Scientist: The target is a 4'-phosphopantetheinyl transferase superfamily protein from Cyclobacteriaceae, possibly just one domain of it: MKSFIGTDIESIERFQRLWTKKPHLLEKLFFSSELEKAKSSNHSAKHLTGLWCAKEAVLKAFAPVLELEVTLIEITKNPKGYPEAIIHHSEISSINYHLSISISHTGEMATATALVQILR

The starting binder is a nanobody, numbered sequentially along its chain: QVQLQESGGGLVQAGGSLRLSCAASGNISSSATMGWYRQAPGKERELVAGIVEGDRTFYADSVKGRFTISRDNAKNTVYLQMNSLKPEDTAVYYCAVRDYYYGVSVLEFDYWGQGTQVTVSS

The predicted pose of the binder on its target:
């Protein structure tokens, strides 16, 4: 079993300024499922920045195995509330893997870590 | 319940083109992922192309630049334009749909068509 890790960190205010200038950017970066969850939160900028960090962390963790496109990584929640991902890539089903994701925030920063375990 | 019907397959000479269509019936979320798989004799089924909401697309390396997936949400139809066809493209092509509300957290498809044969002669 080989394991790979990716991490990302982003300023919540800096990230929010990107879509404040371009309101349609959110629809290009996120899936509607991800945007719906953010709308139900009192802290949508914090939530979306965390999701973006998670996408970037997953992309980095998979880089030794598959070249992913960050906007084709969909962050989901399992029934227990932990983040997971659907990876839209033609070869993803040929890889036996387990993916773990963790997202954290302060008032100013969001971060995420992804661990990919390649199984036999 | 979703039912999928493929059309547009057939026999074509190498270098030629075909356009596959897949009409979906029933209730499909506008955010559903749609895709085309193929299975050649003696080979495992492979994902050839996919399209997600917002018309973002992804392709197998073997077809990049030659095949184009697209969809018409008003008609619940997904298309596969296949250009510069090669004998190795010969396969049964299947339309597949993953409905966001019924999918798991991995890329798996919930509904499948019956398939349409594509045969590319040399």
């Amino acid at each position: 079993m080989k394991s790979f890790i990716g991490t990302d960190i982003e300023s919540i205010e800096r990230f929010q300024r990107l879509w404040t200038k371009k309101p349609h950017l959110l629809e290009k970066l996120f899936f509607s499922s991800e945007l719906e969850k953010a709308k139900s939160s009192n802290h949508s900028a914090k939530h979306l920045t965390g999701l973006w960090c998670a996408k970037e962390a997953v992309l980095k963790a998979f880089a030794p195995v598959l070249e992913l496109e960050v906007t084709l990584i969909e962050i989901t929640k399992n029934p227990k509330g932990y983040p997971e991902a659907i990876i839209h890539h033609s070869e993803i089903s040929s890889i036996n893997y387990h993916l773990s994701i963790s997202i954290s925030h302060t008032g100013e920063m969001a971060t995420a870590t992804a661990l990919v375990q390649i199984l036999r | 319940q979703v039912q999928l019907q493929e059309s547009g397959g057939g026999l074509v000479q190498a270098g030629g083109s075909l356009r596959l269509s897949c009409a979906a019936s029933g209730n499909i979320s506008s955010s559903a992922t749609m895709g085309w798989y193929r299975q050649a004799p003696g080979k495992e089924r492979e994902l050839v192309a996919g399209i997600v909401e917002g018309d973002r697309t992804f392709y197998a390396d073997s077809v990049k630049g030659r095949f184009t997936i697209s969809r018409d949400n008003a008609k619940n139809t997904v298309y596969l334009q296949m250009n510069s066809l090669k004998p190795e493209d010969t396969a049964v092509y299947y339309c597949a749909v993953r409905d966001y509300y019924y999918g798991v957290s991995v890329l798996e498809f919930d509904y499948w068509g019956q398939g349409t044969q594509v045969t590319v002669s040399s």

How does it sit?

Colleague: Binder CDR2 lies against the target loops carrying F31, L72 and H88 to S90. CDR3 reaches helix residues S33 and I92 and strand residues E84 and I86. These structures and every effect on stability come from prediction, with no binding measured.

Scientist: Binder R56, in CDR2, rests against target F31 and hydrogen bonds to the T71 backbone. What does R to M at position 56 do?

Colleague: It is predicted to destabilize the complex greatly, leaving no reliable pose. Methionine is long but cannot donate a side-chain hydrogen bond, so the link to T71 probably matters.

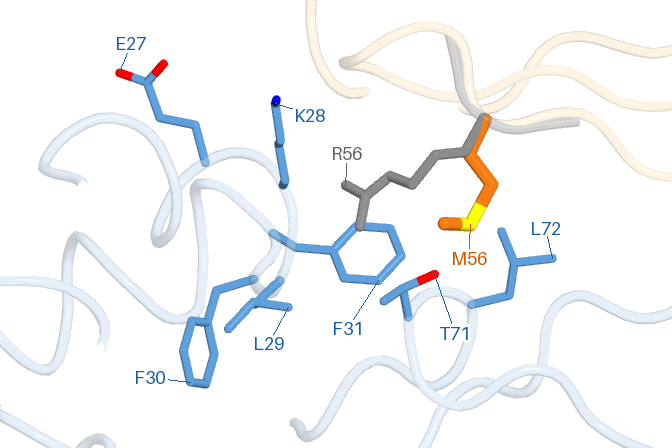
R to M at binder position 56, overlaid on the baseline pose near target F31 and T71, with the old side chain gray, the new one orange and target residues blue. Here and below, any dashes link polar atoms that lie close in one sampled model; the text goes by what most predictions agree on, which may be fewer bonds.

Scientist: Binder E53, also in CDR2, contacts target F31 and S32, hydrogen bonding to both the side chain and backbone of S32. What about E to N at position 53?

Colleague: Strong destabilization is predicted, and the binder's placement becomes uncertain. Asparagine is shorter and neutral, and likely cannot reproduce those bonds.

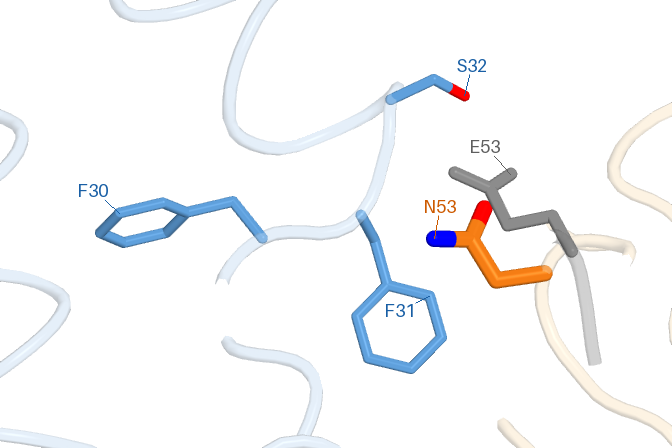
E to N at binder position 53, overlaid on the baseline pose beside target F30, F31 and S32.

Scientist: In CDR3, binder S105 touches target E84 and hydrogen bonds to it. How does S to I at position 105 fare?

Colleague: The variant is predicted to be far less stable, with no dependable docking. A branched hydrocarbon replaces a hydrogen-bonding group, presumably a poor neighbor for a carboxylate.

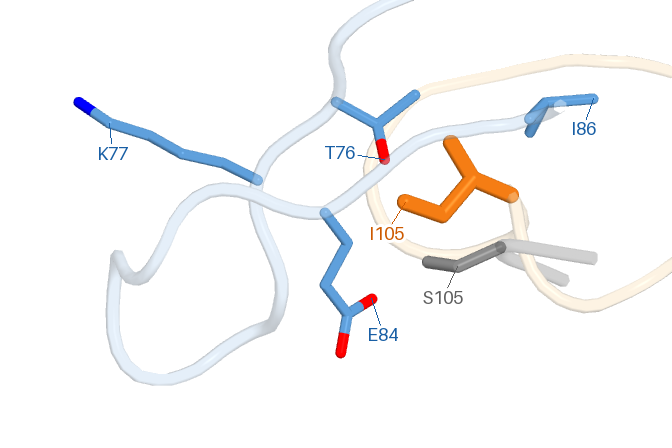
S to I at binder position 105, overlaid on the baseline pose near target E84 and I86.

Scientist: Binder F58, in CDR2, lies across target L72, H88, H89 and S90. And F to V at position 58?

Colleague: That mutation is predicted to destabilize the complex severely, and no clear pose emerges. Valine is probably too small to bridge the two loops as the ring does.

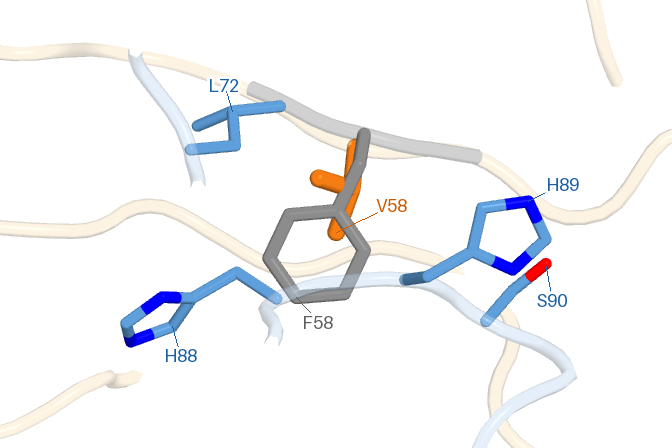
F to V at binder position 58, overlaid on the baseline pose with target L72, H88, H89 and S90.

Scientist: Binder L107, in CDR3, nestles against target I86, H88 and I92. What happens with L to I at position 107?

Colleague: The prediction is a large loss of stability, without a trustworthy pose. Isoleucine has the same volume but branches nearer the backbone, which suggests that shape matters here.

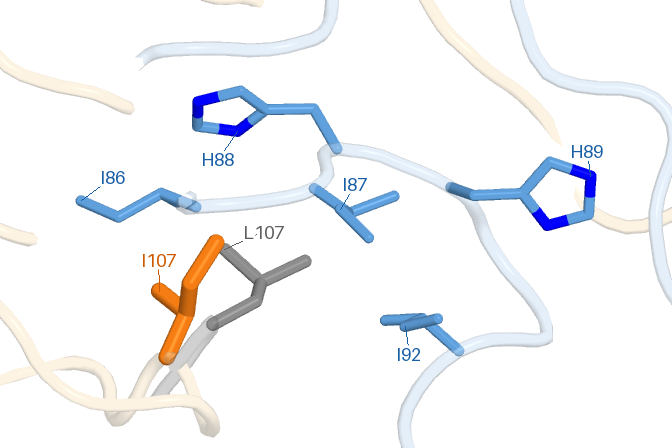
L to I at binder position 107, with target I86, H88 and I92.

Scientist: Back to the binder serine bonded to target E84: what about S to N at position 105?

Colleague: This is predicted to stabilize the complex, and it becomes the baseline. N105 still contacts E84, though without the hydrogen bond, and a salt bridge from binder R98 to target E74 disappears. The contacts don't explain the gain, but set beside isoleucine, it suggests a preference for compact polar residues.

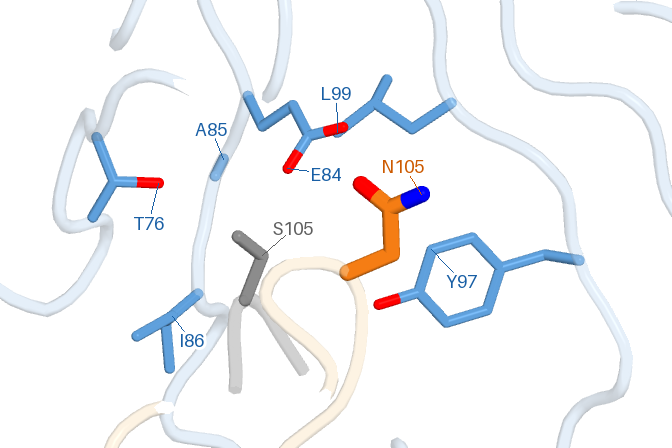
S to N at binder position 105, with target T76, E84 and I86.

Scientist: In this baseline, binder L107 contacts target H88 and I92. What does L to F at position 107 give?

Colleague: A heavily destabilized complex is predicted, with no settled placement. The ring may be too bulky. Taken with isoleucine, it implies that the site needs leucine's shape as well as its hydrophobicity.

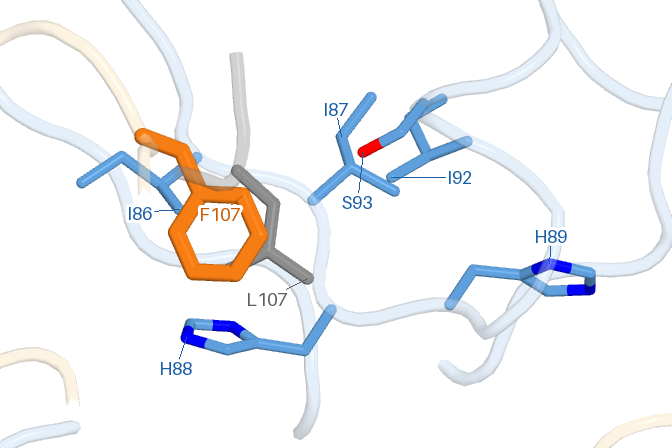
L to F at binder position 107, overlaid on the baseline pose near target I86, H88 and I92.

Scientist: Binder N105 sits against target E84. How about N to Y at position 105?

Colleague: It is predicted to destabilize the complex sharply, and the pose is unreliable. Tyrosine offers a hydroxyl, but on a large ring, which again points to a site for small polar side chains.

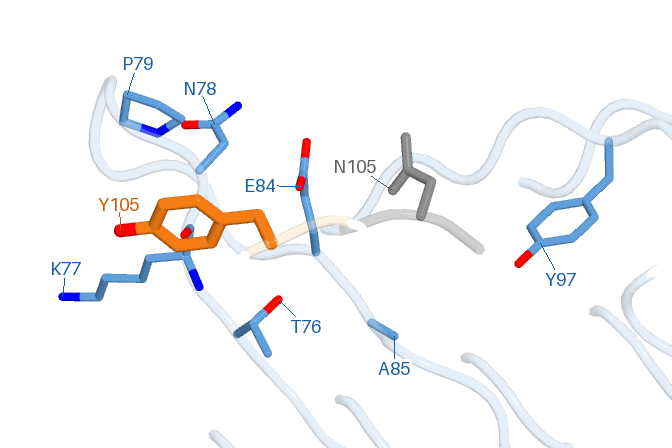
N to Y at binder position 105, overlaid on the baseline pose near target T76, K77 and E84.

Scientist: Binder V52, in CDR2, fits among target F31, L72 and H88. What follows from V to M at position 52?

Colleague: Predicted stability falls steeply, and no convincing arrangement remains. The longer methionine probably crowds a space that valine already fills.

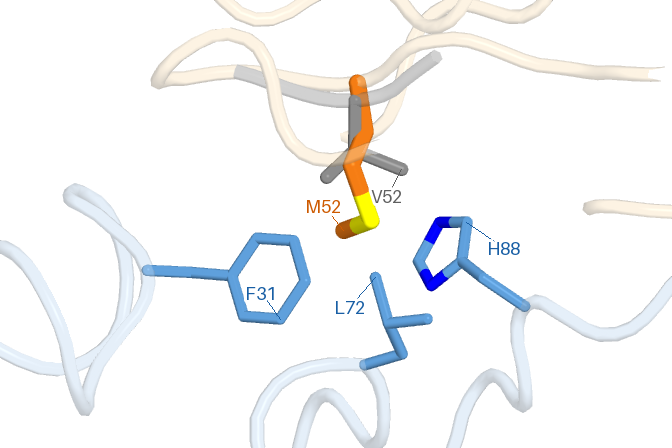
V to M at binder position 52, overlaid on the baseline pose among target F31, L72 and H88.

Scientist: Binder V104, in CDR3, only grazes target I86. What about V to G at position 104?

Colleague: The mutation is predicted to stabilize the complex greatly and joins the baseline. The G104 backbone hydrogen bonds to target T76, and binder R56 gains a bond to the target F30 backbone. Glycine's small size and flexibility plausibly let the loop approach the strand.

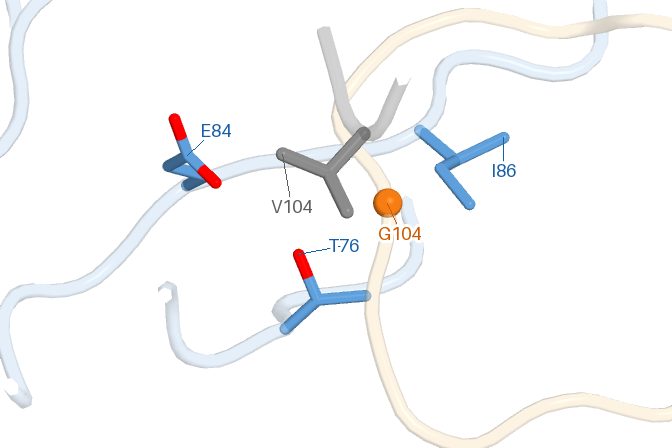
V to G at binder position 104, with target T76, E84 and I86.

Scientist: Binder T57, in CDR2, brushes target L72. How does T to Y at position 57 do?

Colleague: It is predicted to destabilize the complex, so threonine stays. Tyrosine makes no more of L72. The salt bridge from binder R98 to target E74 returns, but binder V52 loses its packing on L72, so a shift in CDR2 may be the cost.

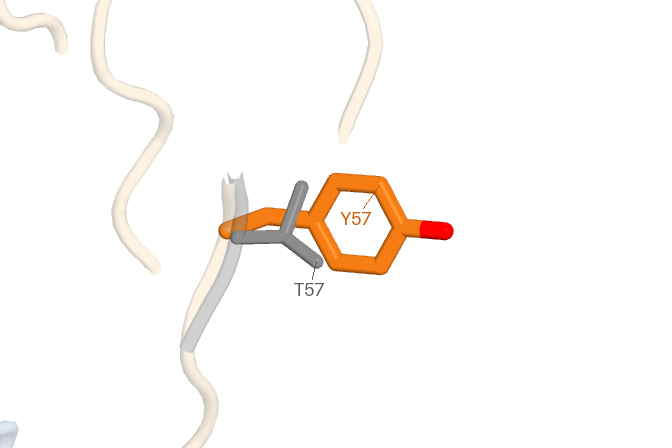
T to Y at binder position 57, with no target residue close enough to be drawn.

Scientist: Binder V106, in CDR3, has only glancing contact with target A85 and I86. And V to K at position 106?

Colleague: Stabilization is predicted, making this variant the baseline. K106 lies against target Y97 and hydrogen bonds to its backbone, although binder R56 loses its bond to F30. Lysine's length likely reaches a partner that valine cannot.

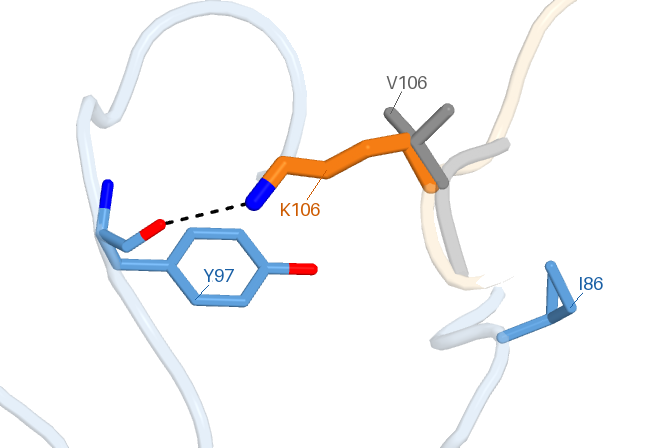
V to K at binder position 106, with target I86 and Y97.

Scientist: Given that packing and backbone bond at target Y97, what does K to R at position 106 do?

Colleague: Predicted stability is essentially unchanged, and lysine stays. Arginine makes the same contacts, so either long, basic side chain seems to serve.

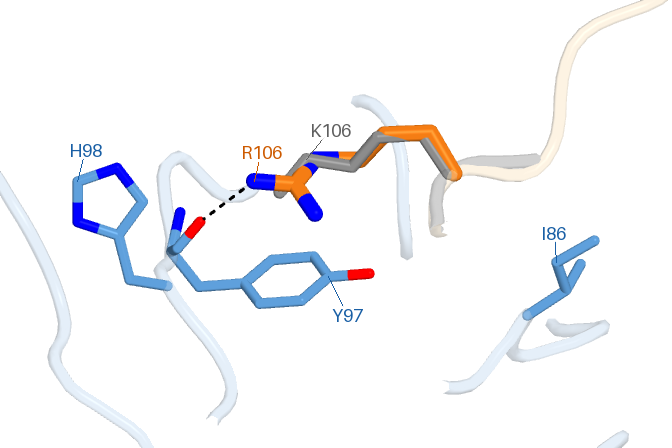
K to R at binder position 106, with target I86, Y97 and H98.

Scientist: Binder Y102, in CDR3, touches target S33 and hydrogen bonds to E36. What about Y to F at position 102?

Colleague: The complex is predicted to be about as stable as the baseline, which keeps tyrosine. Phenylalanine makes no consistent target contact, so those interactions apparently contribute little.

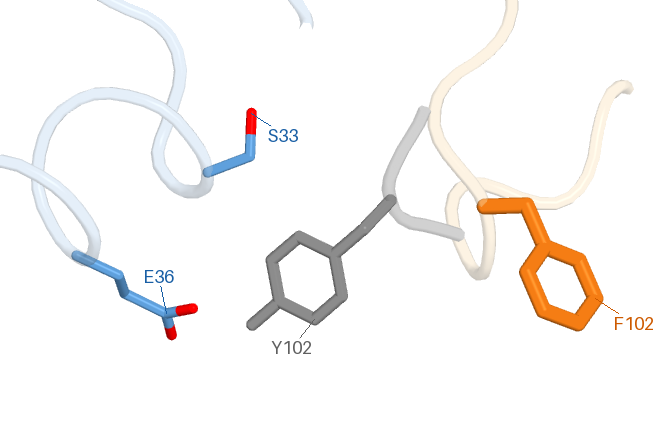
Y to F at binder position 102, with target S33 and E36.

Scientist: Binder G103, in CDR3, skims target T76, K77 and I86. What comes of G to S at position 103?

Colleague: No real change in stability is predicted, so glycine remains. Serine just brushes K77, while binder T33 gains packing and a hydrogen bond with target H88, to no evident benefit. There seems to be room for a small side chain.

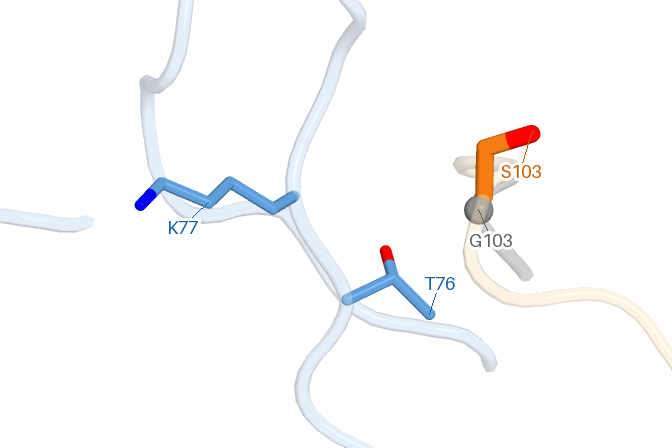
G to S at binder position 103, with target T76 and K77.

Scientist: Which design comes out best overall?

Colleague: The one with V to G at position 104, S to N at 105 and V to K at 106. Its modelled interface is confident, and its complex is predicted to be far more stable than the starting one.

Its sequence is: QVQLQESGGGLVQAGGSLRLSCAASGNISSSATMGWYRQAPGKERELVAGIVEGDRTFYADSVKGRFTISRDNAKNTVYLQMNSLKPEDTAVYYCAVRDYYYGGNKLEFDYWGQGTQVTVSS

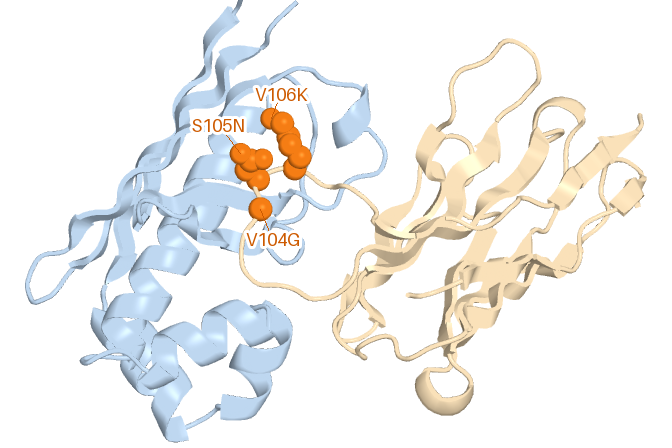
The whole final complex, with the target pale blue, the binder pale orange and the side chains that differ from the start as orange spheres.

Scientist: So what does this target want from a binder?

Colleague: The predictions favor keeping the CDR2 anchors: compact V52 among target F31, L72 and H88, acidic E53 at S32, R56 donating to the T71 backbone, and aromatic F58 across L72 and H88 to S90. In CDR3, they favor glycine at 104 near target T76, a small polar residue, preferably asparagine, at 105 beside E84, lysine or arginine at 106 reaching Y97, and leucine at 107 against I86, H88 and I92.

Binder positions 102 and 103 tolerate the conservative changes tried. The predictions argue against added bulk at 52 or 57, a smaller residue at 58, weakened hydrogen bonding at 53 or 56, greasy or large residues at 105, and even close substitutes for leucine at 107.